Mutating a minibinder against holo-[acyl-carrier-protein] synthase

Target, holo-[acyl-carrier-protein] synthase from Bacteroidota: MILGIGTDLVETARLARRLDDRQFLETVFTSAEIKYCLSKGHPEQHLAARFAAKEAYMKALGTGWSKHADFKEIEVQNSPEGGPLIVLSGATKRYFDKSELKDIFVSLSHTSQHAVAYIIITK

Starting binder, 76 residues: MTVKEQVEEILKIAKELREKFKGSNTTLRIEQNPKEKDRFDAFWYDYDSDRMFKFENIGIPKMNAVLIILQYKADR

Modelled complex:
């Protein structure tokens, strides 16, 4: 059963202007996400996609940014198969488990100018 | 920085954010706890995109994180 669906669109330029903003990056992204994205030729595209994914997750959950869903606790990883997956931690994971939610599906895409994320949360 | 100086900086930034969001279709409330000077409530709702931030009784480190994200949301 689908609990919720979320999507978000992010201009890559907004992340490009913040590549040197350590406080912003560390507020939104895990250390692993920062390391991965900064290793890429176009870090702003990968950061924008991950930011969009976290926003889309919050929309799909329906709580917004809160004690139930925090940016750093919603990590975008690459699966062994190569596609993106969401790994929750901390209070965000505890809320997900306590709510008896089942699966998180994610799809990401980007161009030089925009990144988009699509999230489905099942129950 | 002392706790007092950190609180004063938070309140200054909150005032600036209220001005930045003026005229937009949003609600922003940042309120200091009257009995615990280093505790805050923060609420932001964007009626155009239906996005929300909601935190009650948060301390200075979390309030600083909230301000960083609100500044990002206010900038285009």

The site combines a target loop, Gly62 to Asp70, with helices bearing Arg14, Arg18, Phe24, Glu55 and Lys59. The binder's third strand pairs with the loop through backbone hydrogen bonds, while its second helix reaches from the loop across the target's helices. All structures and outcomes here are computed predictions, and real binding may differ.

1. Problem: Binder Phe55, on the third strand, rests against target Trp65 and Ser66. What does F55V do? Solution: The design scores far below the start, which remains the current lead. The binder can no longer be placed reliably on the target, so its contacts are unknown. Valine is probably too small to replace the ring against the loop.

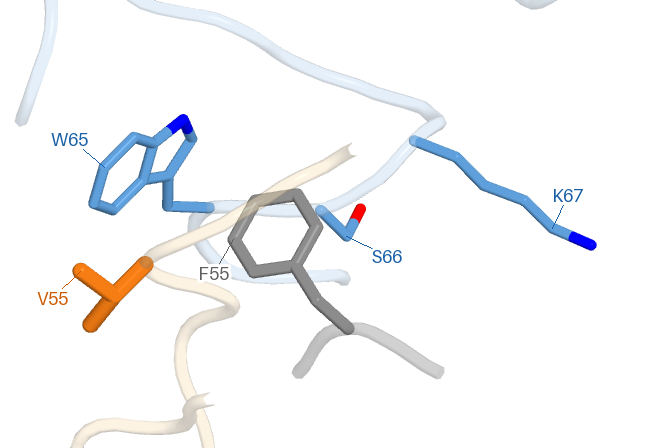
F55V overlaid on the earlier design's pose, with the old side chain gray, the new one orange, and target Trp65, Ser66 and Lys67 blue. These views use one predicted model apiece and draw its polar contacts as dashes; the discussion ignores those that don't recur across predictions.

2. Problem: Binder Ile68, on the second helix, touches target Gln23 and Phe24. How does I68T fare? Solution: The modelled interaction gets stronger, making this the current lead. Threonine keeps both neighbours, and a smaller, polar group may sit more comfortably beside the glutamine. Elsewhere, binder Ser49 gains a backbone hydrogen bond with target Lys59, and binder Arg51 a salt bridge with target Glu55.

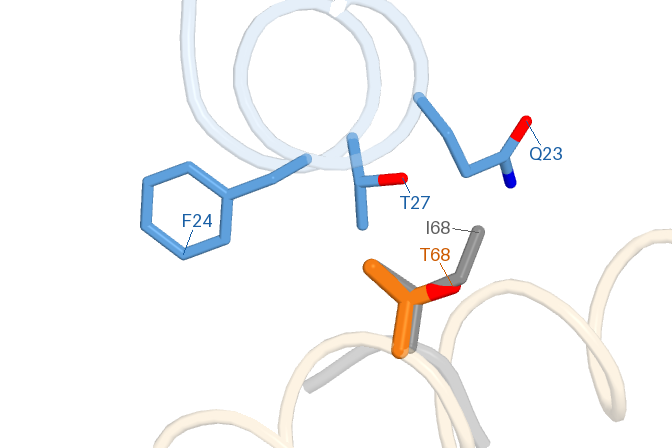
I68T with target Gln23, Phe24 and Thr27.

3. Problem: Binder Gln71, also on the helix, only grazes target Arg18. What follows from Q71E? Solution: The design scores about level with the current lead and is set aside. Glutamate could in principle pair with arginine, but it finds no lasting contact, which suggests that this position lies at the margin of the interface.

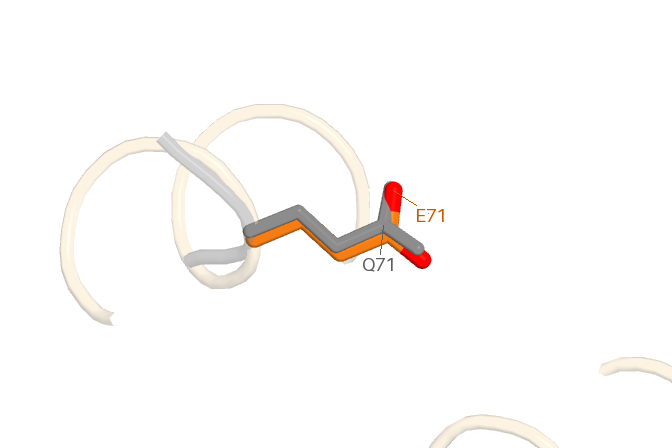
Q71E, with no target residue near enough to be drawn.

4. Problem: On the strand, binder Arg51 forms salt bridges with target Asp8 and Glu55 but lies near positively charged Lys59. Binder Lys54 bonds to target Trp65, backbone to backbone. What do R51F and K54N do together? Solution: The design scores above the current lead and replaces it. Binder Phe51 lies against target Glu55, Met58 and Lys59, and Asn54 keeps the backbone bond. Trading charge repulsion for nonpolar packing plausibly outweighs the lost salt bridges, though neither mutation is tested alone.

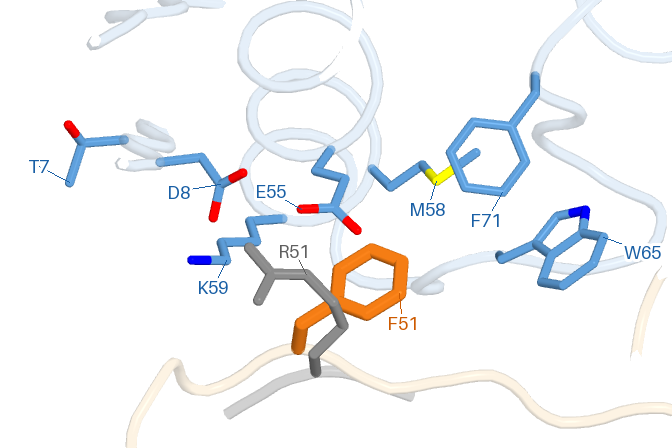
R51F with target residues including Asp8, Glu55, Met58 and Lys59.

5. Problem: Binder Phe51 touches target Glu55, Met58 and Lys59, and binder Val66, on the helix, touches target Trp65. What comes of F51Y with V66Y? Solution: The modelled interaction gets much weaker, and both are dropped. Tyr51 hydrogen-bonds to target Glu55 and Tyr66 to target Asp70, but binder Lys62 loses its salt bridge with Asp70, and binder Ser49 its backbone bond. The bulkier side chains may displace better interactions than they supply, although the blame cannot be divided between them.

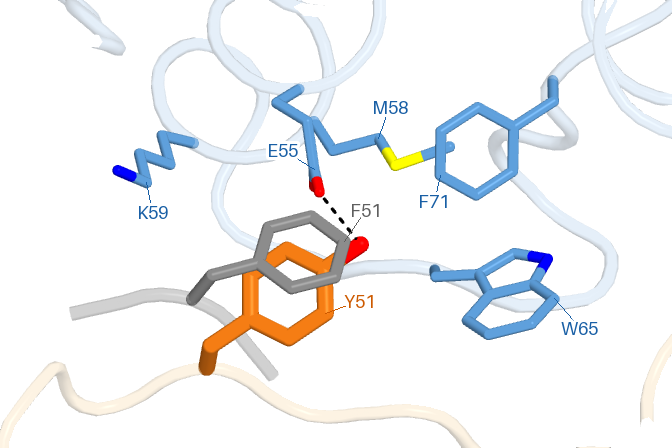
F51Y with target Glu55, Met58, Lys59, Trp65 and Phe71.

6. Problem: Binder Phe55 leans on target Trp65 and Ser66, while binder Tyr72, late in the helix, sits among target Arg14, Leu15, Arg18, Phe24 and Phe51. How does F55A with Y72V compare? Solution: It scores far below the current lead, which stays. Ala55 makes no lasting contact, and Val72 loses target Leu15, target Phe51 and a backbone hydrogen bond with Arg14. Lost aromatic packing is the likely cause, and design 1 suggests that shrinking position 55 could be enough by itself.

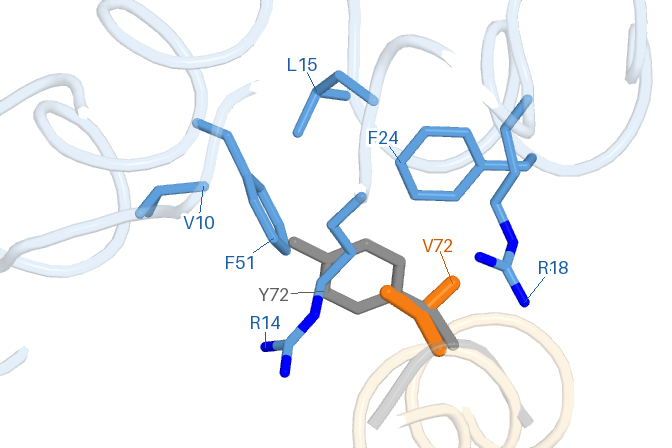
Y72V with target Val10, Arg14, Leu15, Arg18, Phe24 and Phe51.

7. Problem: Asp75, in the binder's tail, has a salt bridge with target Arg18 and a backbone hydrogen bond with target Arg14. What is the effect of D75E? Solution: The modelled interaction hardly changes, so aspartate stays. Glutamate keeps the salt bridge, while binder positions 73 and 75 lose their backbone bonds with Arg14. Those bonds apparently contribute little.

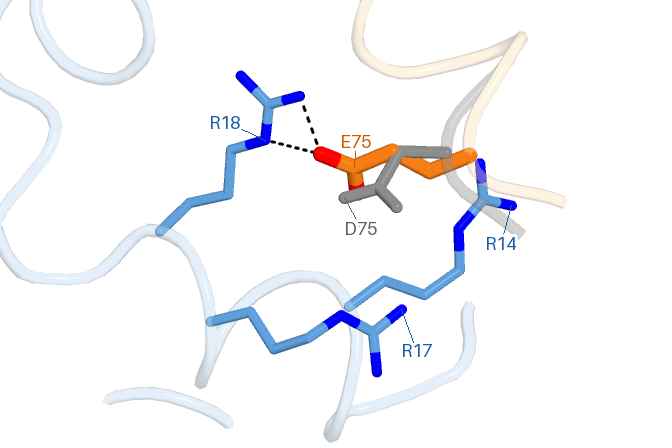
D75E with target Arg14, Arg17 and Arg18.

8. Problem: On the helix, binder Ala65 touches target Trp65, and binder Tyr72 fills the pocket around target Arg14 and Phe24. Where does A65K with Y72F rank? Solution: It scores about even with the current lead and is not kept. Lys65 contacts target Thr27 instead, and binder Asn54 loses its backbone bond to the loop. Phe72 reproduces the tyrosine's contacts, suggesting that the hydroxyl is dispensable.

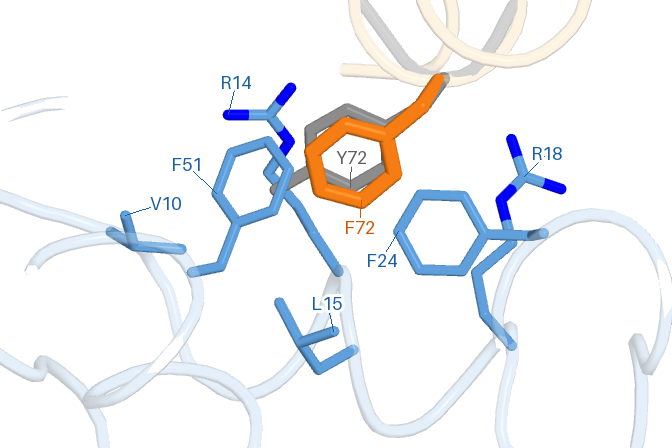
Y72F with target residues including Arg14, Arg18, Phe24 and Phe51.

9. Problem: Binder Phe53, on the strand, lies against target Trp65. What happens with F53I? Solution: The modelled interaction gets stronger, and this design becomes the current lead. Isoleucine still touches Trp65. Binder Met52 now reaches target Thr63 and Gly64, and binder Ile69 reaches target Phe24, although contact with target Leu15 and binder Lys73's backbone bond are lost. A compact, branched side chain that favors strands may let the binder settle closer to the loop.

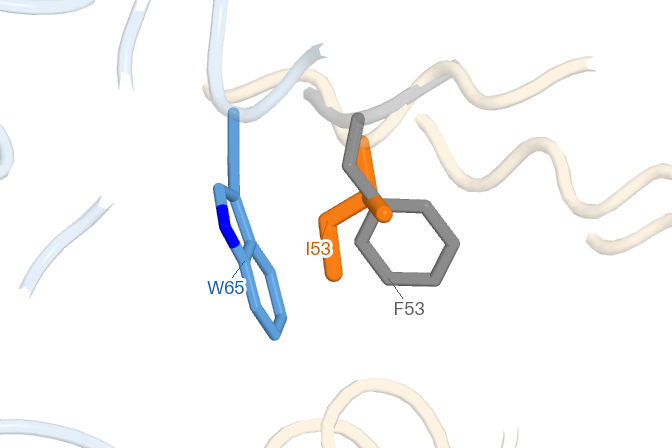
F53I with target Trp65.

10. Problem: With Ile53 in place, binder Ala65 still touches target Trp65, and binder Tyr72 contacts target Arg14, Arg18, Phe24 and Phe51. What does A65K with Y72F do in this setting? Solution: Again the design scores roughly level, and the current lead stands. Lys65 moves to target Thr27, while Phe72 holds the pocket and adds target Leu15. Either ring seems to serve there.

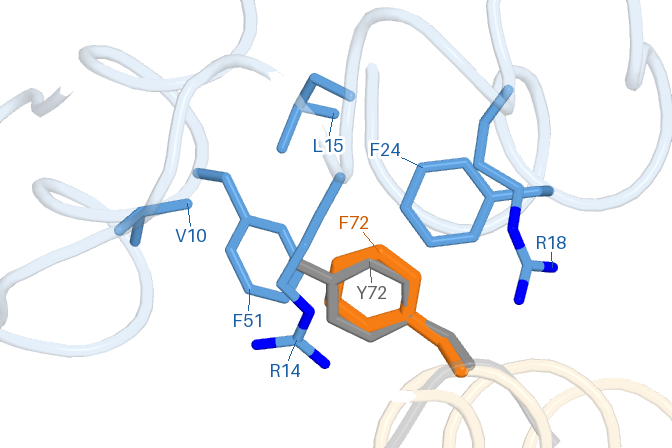
Y72F with target Val10, Arg14, Leu15, Arg18, Phe24 and Phe51.

11. Problem: Binder Phe51 rests on target Glu55, Met58 and Lys59, and binder Lys62, on the helix, pairs with target Asp70. How does F51L with K62Y fare? Solution: The design scores below the current lead and is discarded. Leu51 misses Met58, and Tyr62 offers Asp70 a hydrogen bond in place of the salt bridge. Reduced packing, lost charge pairing or both could be responsible.

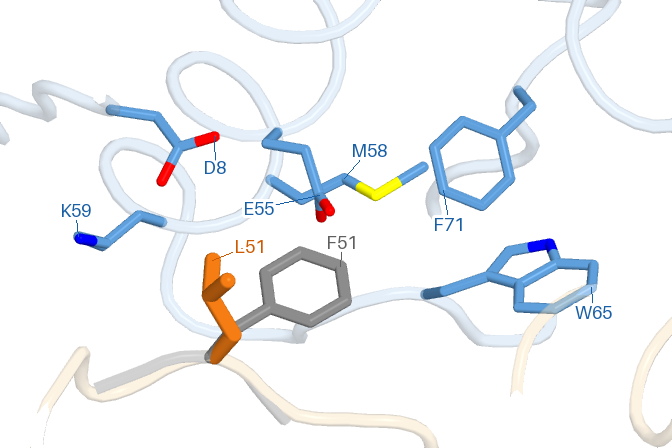
F51L with target residues including Glu55, Met58 and Lys59.

12. Problem: Binder Asn54 bonds through its backbone to target Trp65, and binder Ile69, on the helix, touches target Phe24, Thr27, Trp65 and Phe71. What results from N54Y with I69V? Solution: The modelled interaction is about the same, and neither is carried forward. Tyr54 keeps the backbone bond, which needs no particular side chain. Val69 retains only Trp65 and Phe71, but gains elsewhere, such as binder Thr68 reaching target Thr27, may compensate.

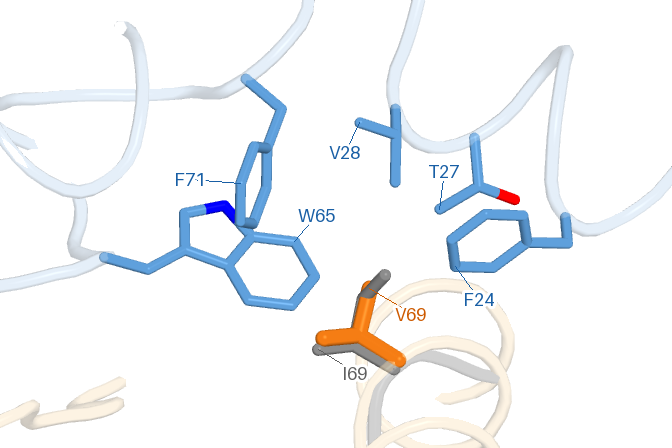
I69V with target Phe24, Thr27, Val28, Trp65 and Phe71.

13. Problem: Binder Ile53 touches target Trp65. Binder Thr68 lies against target Gln23 and Phe24, and in the current lead also hydrogen-bonds to Gln23. What do I53Y and T68L do? Solution: The modelled interaction gets weaker, so both are rejected. Tyr53 still meets Trp65, but binder Ala65 no longer does. Leu68 adds target Thr27 and gives up the hydrogen bond. Returning to a ring at 53 and a larger nonpolar group at 68 plausibly undoes the gains of designs 2 and 9, in unknown shares.

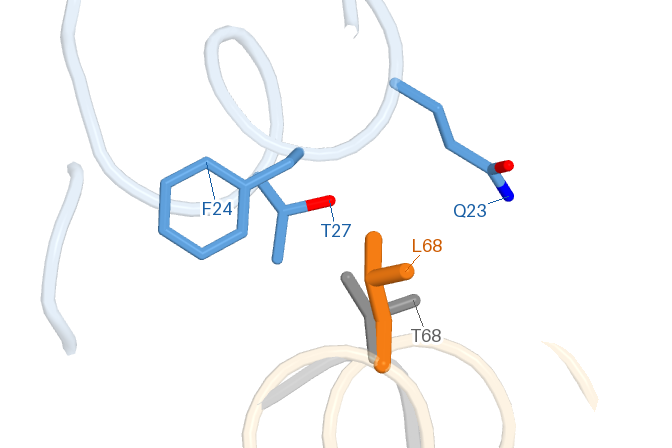
T68L with target Gln23, Phe24 and Thr27.

14. Problem: Binder Ile53 and Phe55 both contact target Trp65, and Phe55 also meets target Ser66. How does I53L with F55D compare? Solution: It scores far below the current lead, which is retained. No dependable bound arrangement emerges. Placing a small, charged aspartate beside the tryptophan is the likelier culprit, given design 1, but the leucine may contribute.

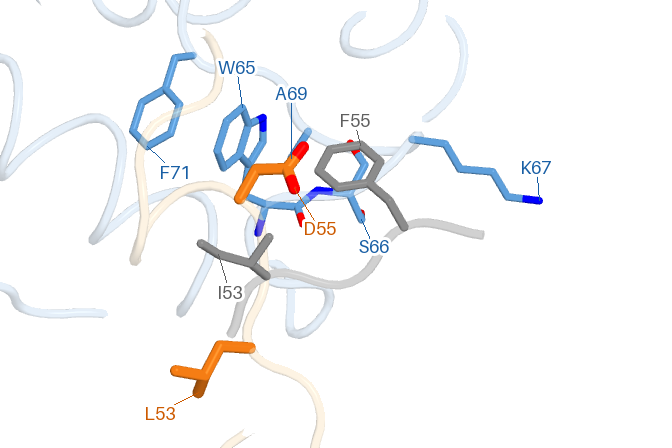
F55D and I53L overlaid on the earlier design's pose, with target Trp65, Ser66, Lys67, Ala69 and Phe71.

15. Problem: Binder Ile69 sits among target Phe24, Thr27, Trp65 and Phe71. What does I69Y do? Solution: The modelled interaction holds about steady, and isoleucine stays. Tyrosine exchanges Phe24 and Thr27 for target Phe51 and hydrogen-bonds to target Glu55, which loses its salt bridge with binder Lys73. The gains and losses appear to cancel.

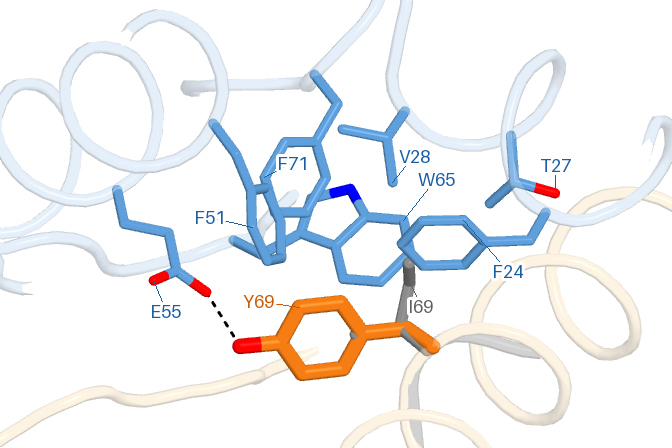
I69Y with target residues including Phe51, Glu55, Trp65 and Phe71.

16. Problem: Binder Ile69 has those same target neighbours, Phe24, Thr27, Trp65 and Phe71. What about I69L? Solution: The design scores on a par with the current lead and is not adopted. Leucine keeps Trp65 and Phe71 and trades the others for target Phe51. Every side chain tried here touches Trp65 and Phe71, which may explain the tolerance.

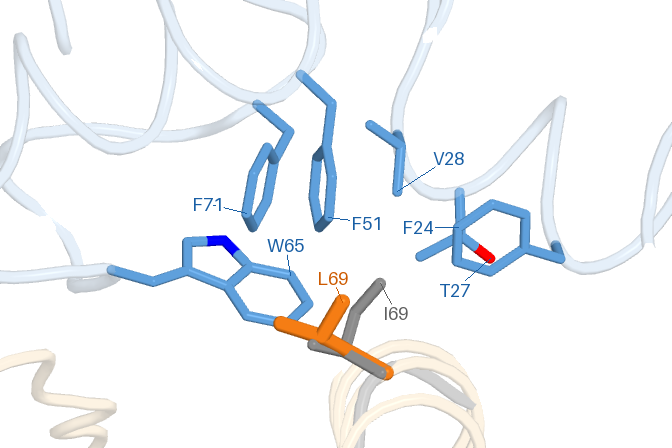
I69L with target residues including Phe24, Phe51, Trp65 and Phe71.

The best overall is design 9, which carries R51F, F53I, K54N and I68T. It scores far above the start, and its interface is predicted with confidence.

Final sequence: MTVKEQVEEILKIAKELREKFKGSNTTLRIEQNPKEKDRFDAFWYDYDSDFMINFENIGIPKMNAVLTILQYKADR

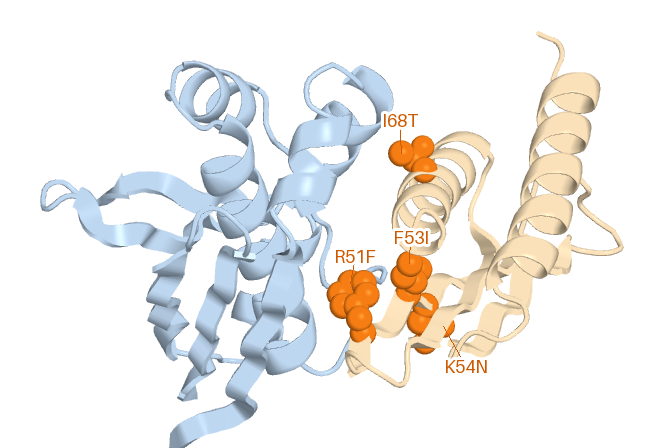
The whole final complex, with the target pale blue, the binder pale orange and the side chains that differ from the start as orange spheres.

The predictions favor a binder that pairs its strand with the backbone of target Trp65, through positions 52 and 54, and surrounds that tryptophan with nonpolar side chains. Binder Phe55 appears central, since every design lacking it scores far lower. At 53, isoleucine is preferred to phenylalanine. At binder position 51, phenylalanine against target Met58 and Lys59 looks best, although all the evidence comes from paired mutations.

Along the binder's helix, the predictions favor small, polar threonine at 68 beside target Gln23, and accept valine, leucine, isoleucine or tyrosine at 69. Tyrosine and phenylalanine both fit at 72, as does either acid at 75 opposite target Arg18. Binder Lys62's pairing with target Asp70 is probably worth preserving. The predictions argue against small or charged residues at 55, and against adding tyrosines at 51 and 66 together, where new hydrogen bonds come at the cost of existing interactions.